# A nanobody against a DsrE/DsrF-like protein

The target is a DsrE/DsrF-like family protein from Succinivibrionaceae: MILIVISSSPVIDNLYEQGIETALNLADAEIDVSVLIEGEFLNCVEANPQCTGAKKLGQCKLYEVSVYSQSKVDLPFVKAIDTANLQQQASKIVVF

The starting binder is a 120-residue nanobody (VHH): QVQLVESGGGLVQAGGSLRLSCAASGSTSGIFKMGWYRQAPGKQREVVATSLIIGRIKYADSVKGRFTISRDNDKNTVDLQMNNLKPEDTADYYCRAESEITGYRFADYWGQGTQVTVSS

Co-folded model of the target and the binder:
Amino acid sequence: MILIVISSSPVIDNLYEQGIETALNLADAEIDVSVLIEGEFLNCVEANPQCTGAKKLGQCKLYEVSVYSQSKVDLPFVKAIDTANLQQQASKIVVF
Amino acid sequence: QVQLVESGGGLVQAGGSLRLSCAASGSTSGIFKMGWYRQAPGKQREVVATSLIIGRIKYADSVKGRFTISRDNDKNTVDLQMNNLKPEDTADYYCRAESEITGYRFADYWGQGTQVTVSS
């Protein structure tokens, strides 16, 4: 499984969009991919679940890409998990 | 609100064919996934076939090569062509639609089901 980590602030630049688009393209090619949100991206989603970054993240649901975080957020499609296990299962980790 | 109307179930002899159809009505613009599920007596409901609006199709292993799902995104319909039917295919068949309500909220809708009985 390829793990795409989204950690950059969605209000400063558009790296999060590039990371999410990469995950969607991998899923469209039928590659096993998951998304982990953390860092400044997670902070923004926690502060406002309806922010622009959260809307882009919602596209993962349309492509059946699993989305994880270390903490619970007010987005039903995001699963809180022990991220150490997730990172150990990844064959590749790419950070945005 | 989305309403799902199923049709095409019935009694058929083993080796025969049936075509199930499901039409979605109501607030259908957000539907991104439609599919067929089934539940045999005494068993848990299982996936049969699904179709994403992006074009990806999946089948349960037990029906690959015998069943074909087709979807018309403009009409919000999904059909299941079932060929070479076996007694093990006997079940209630349910249509399911998943819809994007907002970029943050999603909903599931189920039909009431249509019975398929395959006699030996």

The site on the target combines the helical residues Ala27, Asp28, Ala54, Lys55, Gly58, Lys61, Leu62 and Tyr63 with loop residues including Glu30, Gln50, Glu64, Leu75 and Phe77. Numbering runs sequentially along each chain and follows no antibody scheme. All structures and binding effects here come from computation, not measurement.

Each variant makes one replacement in the binder and is compared with the best design so far, initially the starting sequence.

## CDR3 and CDR1 along the helical face

Q: What does Tyr104→Trp in CDR3 do?

A: It is predicted to weaken binding, and the starting design stays. Tyr104 lies against target Gln50, Ala54, Lys55 and Leu75 and hydrogen-bonds to the Gln50 backbone. With tryptophan, the complex cannot be modelled reliably. The larger double ring may be more than this surface can accommodate.

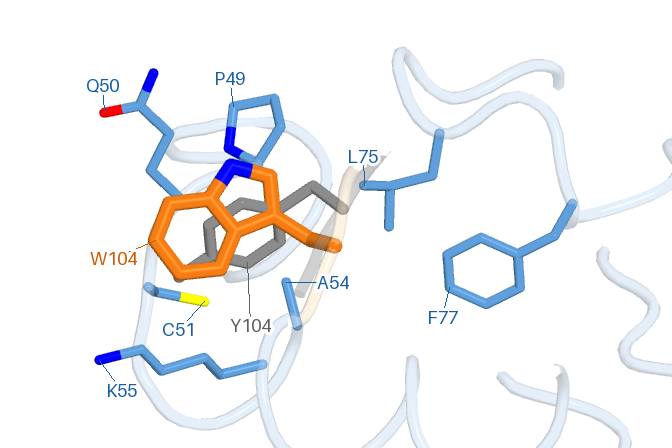
Tyr104→Trp near target Gln50, Ala54, Lys55 and Leu75, with the old side chain gray, the new one orange and target residues blue. Dashes in these pictures mark polar contacts in a single prediction; some don't hold up in repeat predictions, and the text doesn't count them.

Q: How does the neighbouring replacement Gly103→Gln fare?

A: It scores below the starting design and is dropped. Gly103 only grazes target Ala54, Lys55 and Gly58, and the glutamine variant has no dependable placement. Adding a side chain next to Tyr104 may crowd the loop, though no contact demonstrates this.

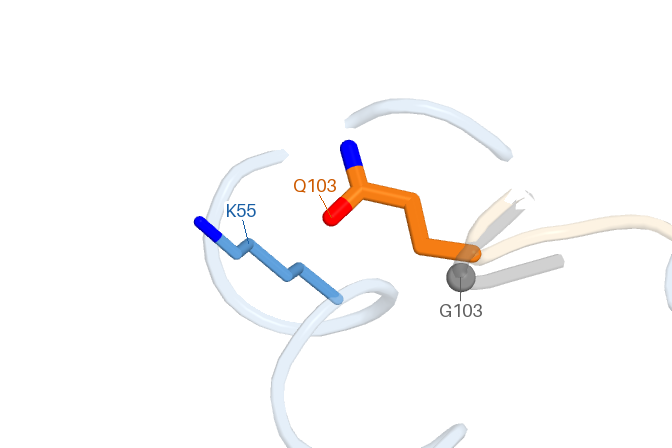
Gly103→Gln beside target Lys55.

Q: What is the effect of Phe32→Tyr in CDR1?

A: It is predicted to be neutral, so Phe32 stays. Both rings rest against target Lys61 and Leu62, suggesting that the added hydroxyl is tolerated. Elsewhere, the salt bridge from binder Glu98 to Lys61 disappears without an evident net cost.

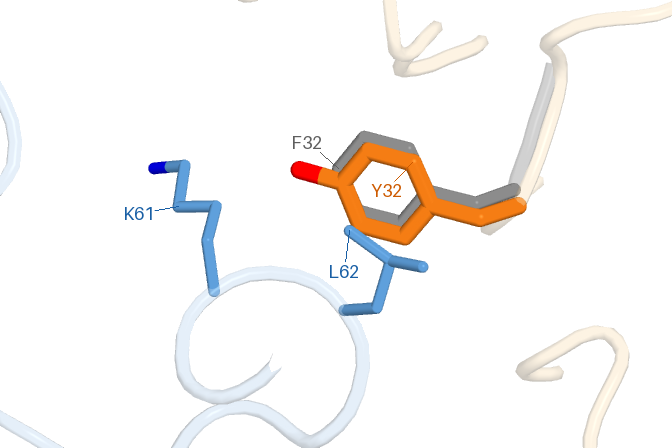
Phe32→Tyr with target Lys61 and Leu62.

Q: What follows from Glu100→Gly in CDR3?

A: The variant is predicted to bind worse and is set aside. Glu100 leans on target Leu62, whereas the glycine version yields no trustworthy complex. Even a charged side chain has methylene groups that can cover a leucine. Glycine removes these and may also loosen the loop.

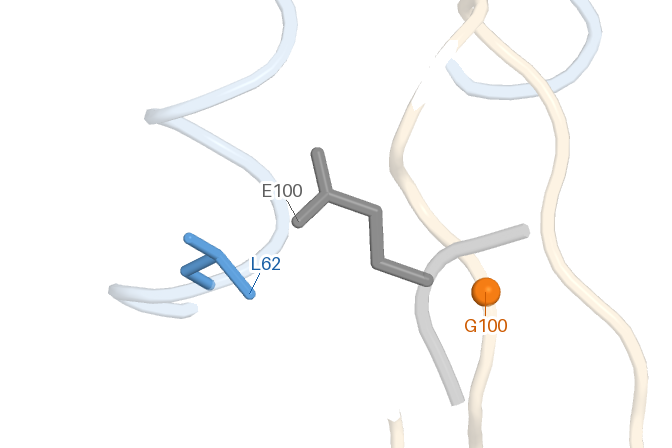
Glu100→Gly next to target Leu62.

## Around target Glu64

Q: How does Lys33→Tyr in CDR1 compare with the starting design?

A: It is predicted to be deleterious, so Lys33 remains. The lysine lies along target Glu64 and forms a salt bridge with it. Tyrosine leaves the binding geometry uncertain, plausibly because it puts a bulky, uncharged ring where a flexible, positive side chain met the acid.

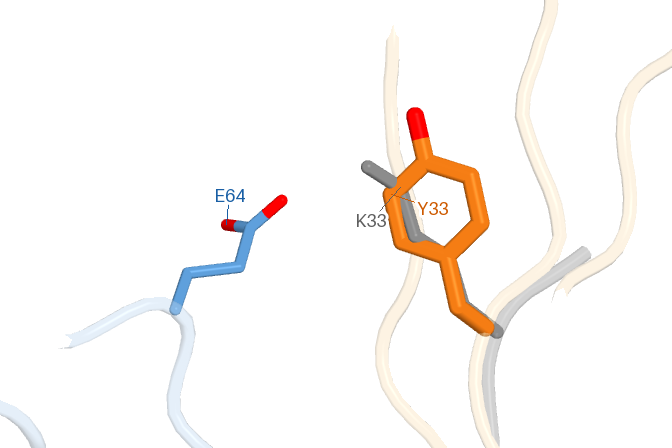
Lys33→Tyr facing target Glu64.

Q: What happens with Leu52→Tyr in CDR2?

A: This variant scores below the starting design, which remains the best so far. Leu52 sits against target Glu64, and no convincing arrangement emerges with tyrosine. Binder Lys33, Arg56 and Lys58 all converge on that glutamate, so there may be little room for a ring.

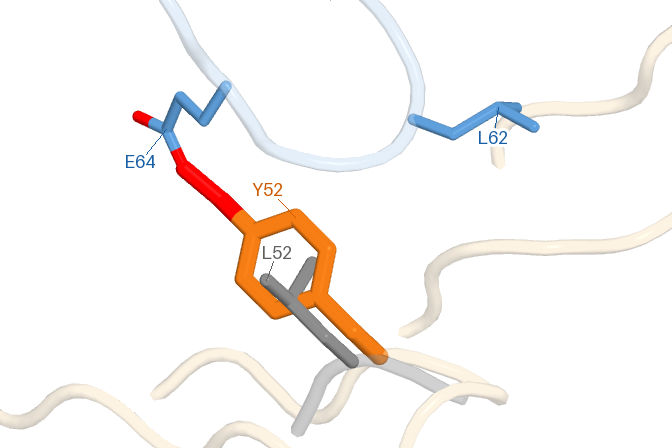
Leu52→Tyr near target Leu62 and Glu64.

## The surface from target Ala54 to Tyr63

Q: What does Tyr104→Val do?

A: It is predicted to strengthen binding and is carried forward in the best design so far. Valine keeps the contacts with target Ala54, Lys55 and Leu75 while giving up Gln50, hydrogen bond included. Taken with the tryptophan result, this suggests that a compact nonpolar group suits the patch better than a large ring, and that the hydrogen bond is dispensable.

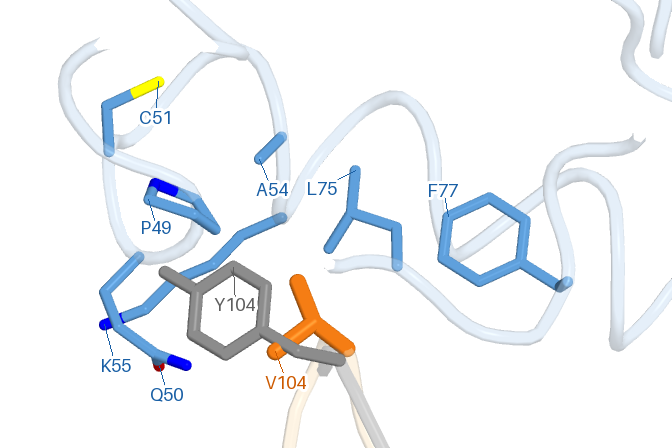
Tyr104→Val near target Gln50, Ala54, Lys55 and Leu75.

Q: With Val104 in place, how does Phe32→Tyr fare?

A: It scores level with the best design so far and is not adopted. Tyrosine again preserves the contacts with target Lys61 and Leu62, although this time binder Glu100 loses touch with Leu62. Either aromatic ring seems adequate.

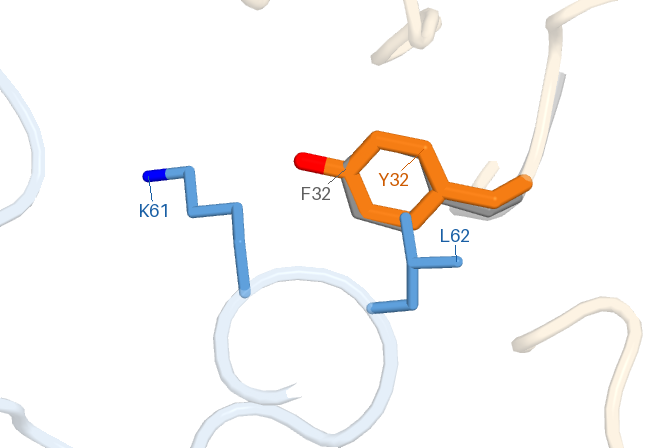
Phe32→Tyr beside target Lys61 and Leu62.

Q: What is the effect of Ile54→Leu in CDR2?

A: Predicted binding is essentially unchanged, and Ile54 stays. Both isomers lie against target Tyr63. They offer similar amounts of hydrocarbon, and the ring appears indifferent to where the side chain branches.

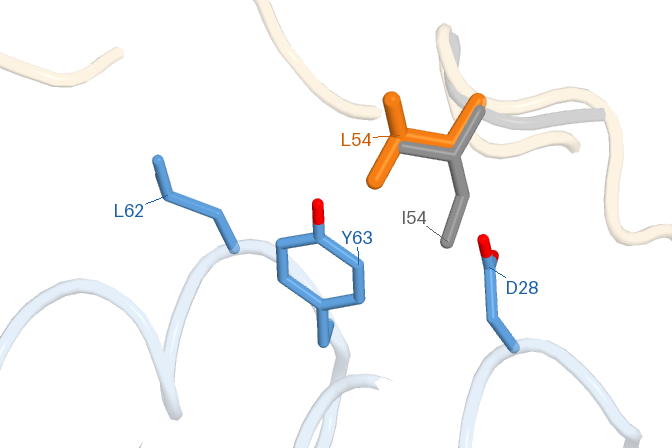
Ile54→Leu near target Asp28, Leu62 and Tyr63.

Q: What follows from Phe106→Tyr in CDR3?

A: The variant is predicted to bind far worse and is discarded. Phe106 nestles among target Gly58, Lys61, Leu62 and Phe77, where the glycine's lack of a side chain leaves room for a ring. Tyrosine gives no reliable model of the complex. Its hydroxyl may be hard to fit, or costly to bury, in this largely nonpolar hollow.

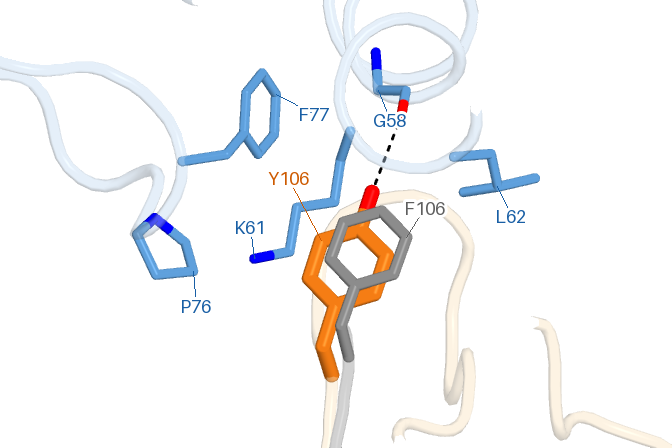
Phe106→Tyr among target Gly58, Lys61, Leu62 and Phe77.

Q: How does Gly103→Gln fare in the Val104 design?

A: It is predicted to be beneficial, and the best design so far now carries Tyr104→Val + Gly103→Gln. Glutamine settles against target Lys55, which glycine only brushed. The same replacement scored lower beside Tyr104, so its effect depends on its neighbour. Perhaps the smaller valine frees space or lets the loop shift.

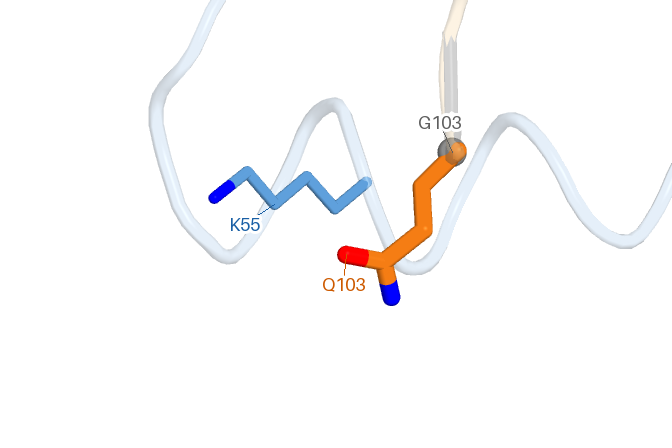
Gly103→Gln with target Lys55.

Q: What does Phe106→Val do?

A: It scores far below the best design so far, so Phe106 stays. The phenyl ring spans target Gly58, Lys61, Leu62 and Phe77, while the valine variant cannot be placed with confidence. Valine is nonpolar but probably too short to fill that space.

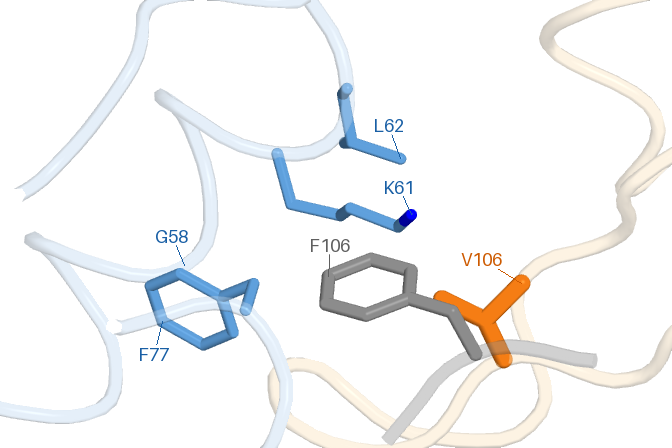
Phe106→Val among target Gly58, Lys61, Leu62 and Phe77.

## CDR2 and CDR3 across the acidic and nonpolar patches

Q: What is the effect of Arg56→Met in CDR2?

A: It is predicted to be neutral, and Arg56 is retained. Arginine hydrogen-bonds to the backbone of target Ala27 and Tyr63, touches Glu30 and forms a salt bridge with Glu64. Methionine merely skims Ala27 and Glu30. The contacts do not explain why so much can be lost at so little cost, though other binder residues may satisfy Glu64 well enough.

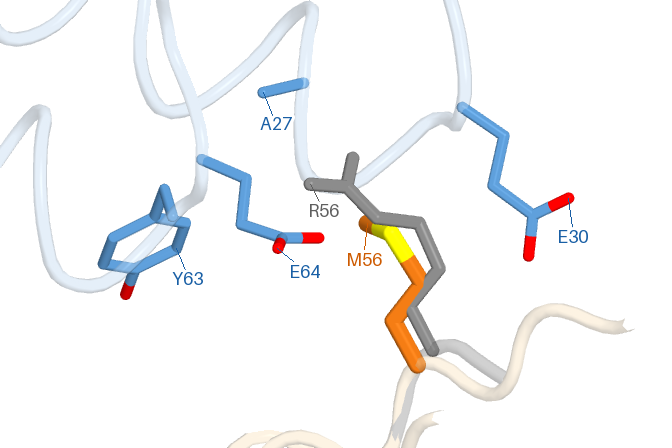
Arg56→Met near target Ala27, Glu30, Tyr63 and Glu64.

Q: What happens with Glu100→Gln?

A: The variant scores about the same as the best design so far and is not kept. Glutamine holds the contact with target Leu62, though binder Phe106 loses its own contact with that residue. Since glycine scored lower here, the body of the side chain seems to matter more than its charge.

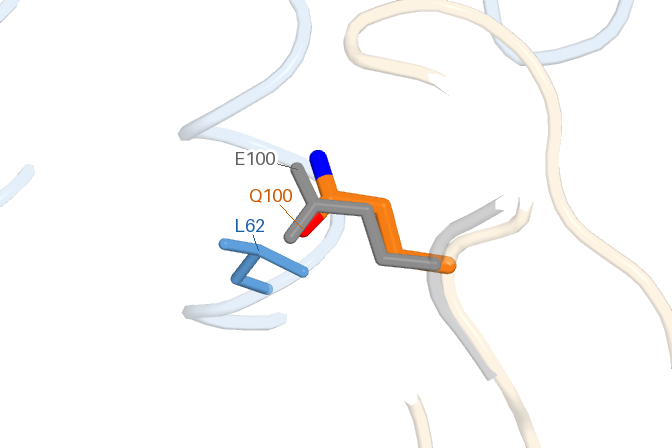
Glu100→Gln beside target Leu62.

Q: With Gln103 and Val104 both present, what does Ile54→Leu do?

A: It again makes no appreciable difference to predicted binding, so isoleucine remains. Leucine meets target Tyr63 as isoleucine does, and rearranging the same atoms adds no new interaction.

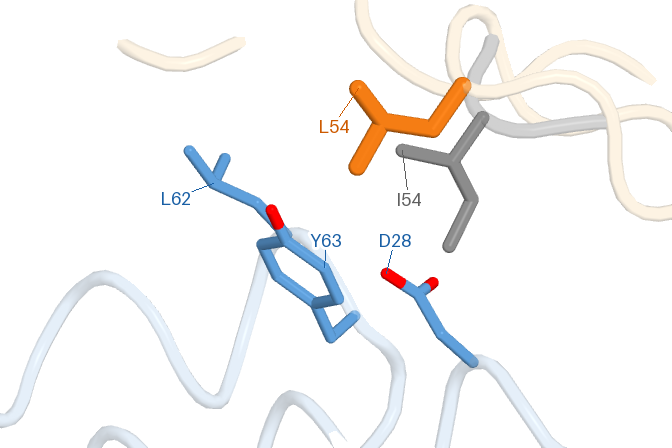
Ile54→Leu with target Asp28, Leu62 and Tyr63.

Q: How does Phe106→Leu fare?

A: It is predicted to weaken binding greatly and is dropped. Phenylalanine's fit against target Gly58, Lys61, Leu62 and Phe77 gives way to an unresolved binding mode. Leucine is larger than valine but lacks a flat aromatic face, which suggests that shape matters along with hydrophobicity.

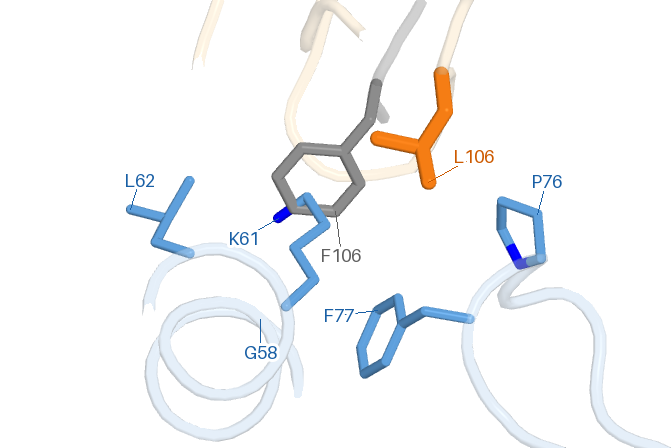
Phe106→Leu among target Gly58, Lys61, Leu62 and Phe77.

Q: What follows from Arg56→Glu?

A: This variant is predicted to bind worse, so Arg56 stays. Arginine reaches target Ala27, Glu30, Tyr63 and Glu64, but glutamate makes no lasting contact, and binder Lys58 also loses its salt bridge to Glu64. Because uncharged methionine was tolerated, repulsion from the acidic patch is a likelier cause than the loss of arginine alone.

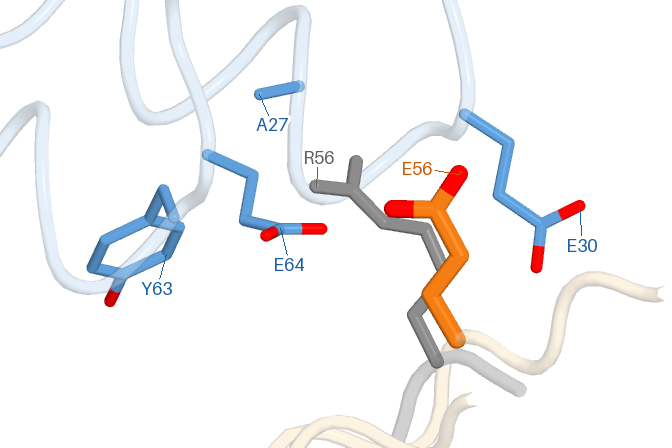
Arg56→Glu near target Ala27, Glu30, Tyr63 and Glu64.

Q: What is the effect of Phe106→Ile?

A: It is predicted to be strongly deleterious, and phenylalanine is kept. No credible complex is found with isoleucine. As with valine and leucine, a branched aliphatic group apparently cannot reproduce the ring's fit among target Gly58, Lys61, Leu62 and Phe77.

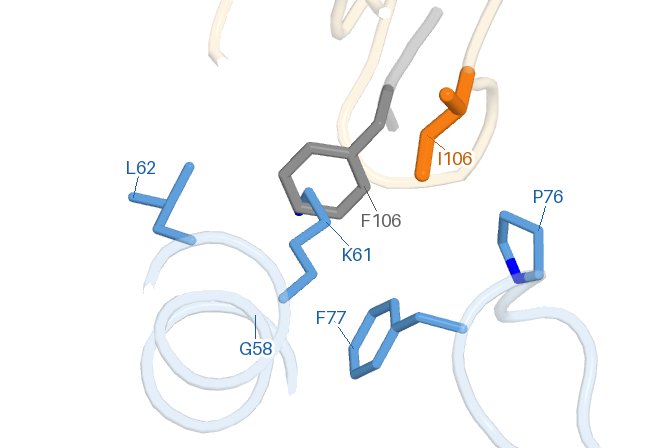
Phe106→Ile among target Gly58, Lys61, Leu62 and Phe77.

Q: What does Ile54→Gln do?

A: It scores above the best design so far and is carried forward. Glutamine keeps the contact with target Tyr63 and adds a hydrogen bond to the backbone of Leu62. Neither isoleucine nor leucine has a side chain that can make this bond, so the amide is the likely source of the gain.

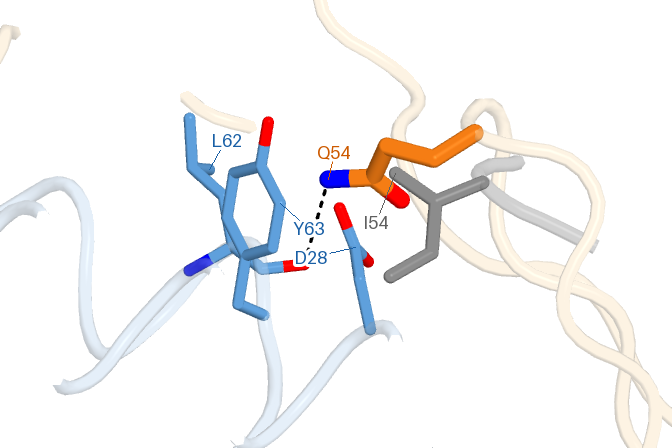
Ile54→Gln near target Asp28, Leu62 and Tyr63.

## The complete interface

The overall best design carries Ile54→Gln + Gly103→Gln + Tyr104→Val. It is predicted to bind far better than the starting design, and its interface is modelled with confidence.

Its sequence is: QVQLVESGGGLVQAGGSLRLSCAASGSTSGIFKMGWYRQAPGKQREVVATSLIQGRIKYADSVKGRFTISRDNDKNTVDLQMNNLKPEDTADYYCRAESEITQVRFADYWGQGTQVTVSS

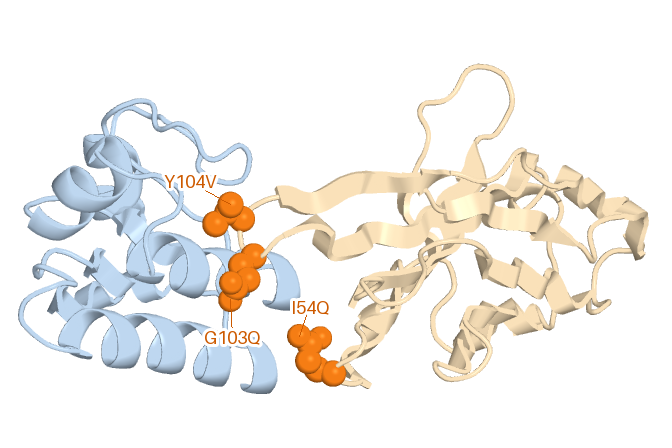
The whole final complex, with the target pale blue, the binder pale orange and the side chains that differ from the start as orange spheres.

## What this target wants from a binder

Above all, the predictions favor phenylalanine at binder position 106, seated among target Gly58, Lys61, Leu62 and Phe77. Tyrosine, valine, leucine and isoleucine all score far lower. Around it, they favor an aromatic ring at 32 and a side chain such as glutamate or glutamine at 100, both facing target Leu62.

Toward target Ala54, Lys55 and Leu75, compact valine at 104 is preferred to a large ring. Glutamine at 103 is predicted to help beside that valine but to hurt beside tyrosine. At binder position 54, the predictions favor glutamine, which can both lie against target Tyr63 and hydrogen-bond to the Leu62 backbone.

Around target Glu64, they favor keeping binder Lys33 and Leu52. Binder Lys58 also pairs with this acid, but was never varied. Arg56 bridges to target Asp28 and Glu64 in the final model, though methionine scored as well when tried.

The replacements the predictions argue against are any of those tried at 106, tryptophan at 104, tyrosine at 33 or 52, glycine at 100, and a negative charge at 56.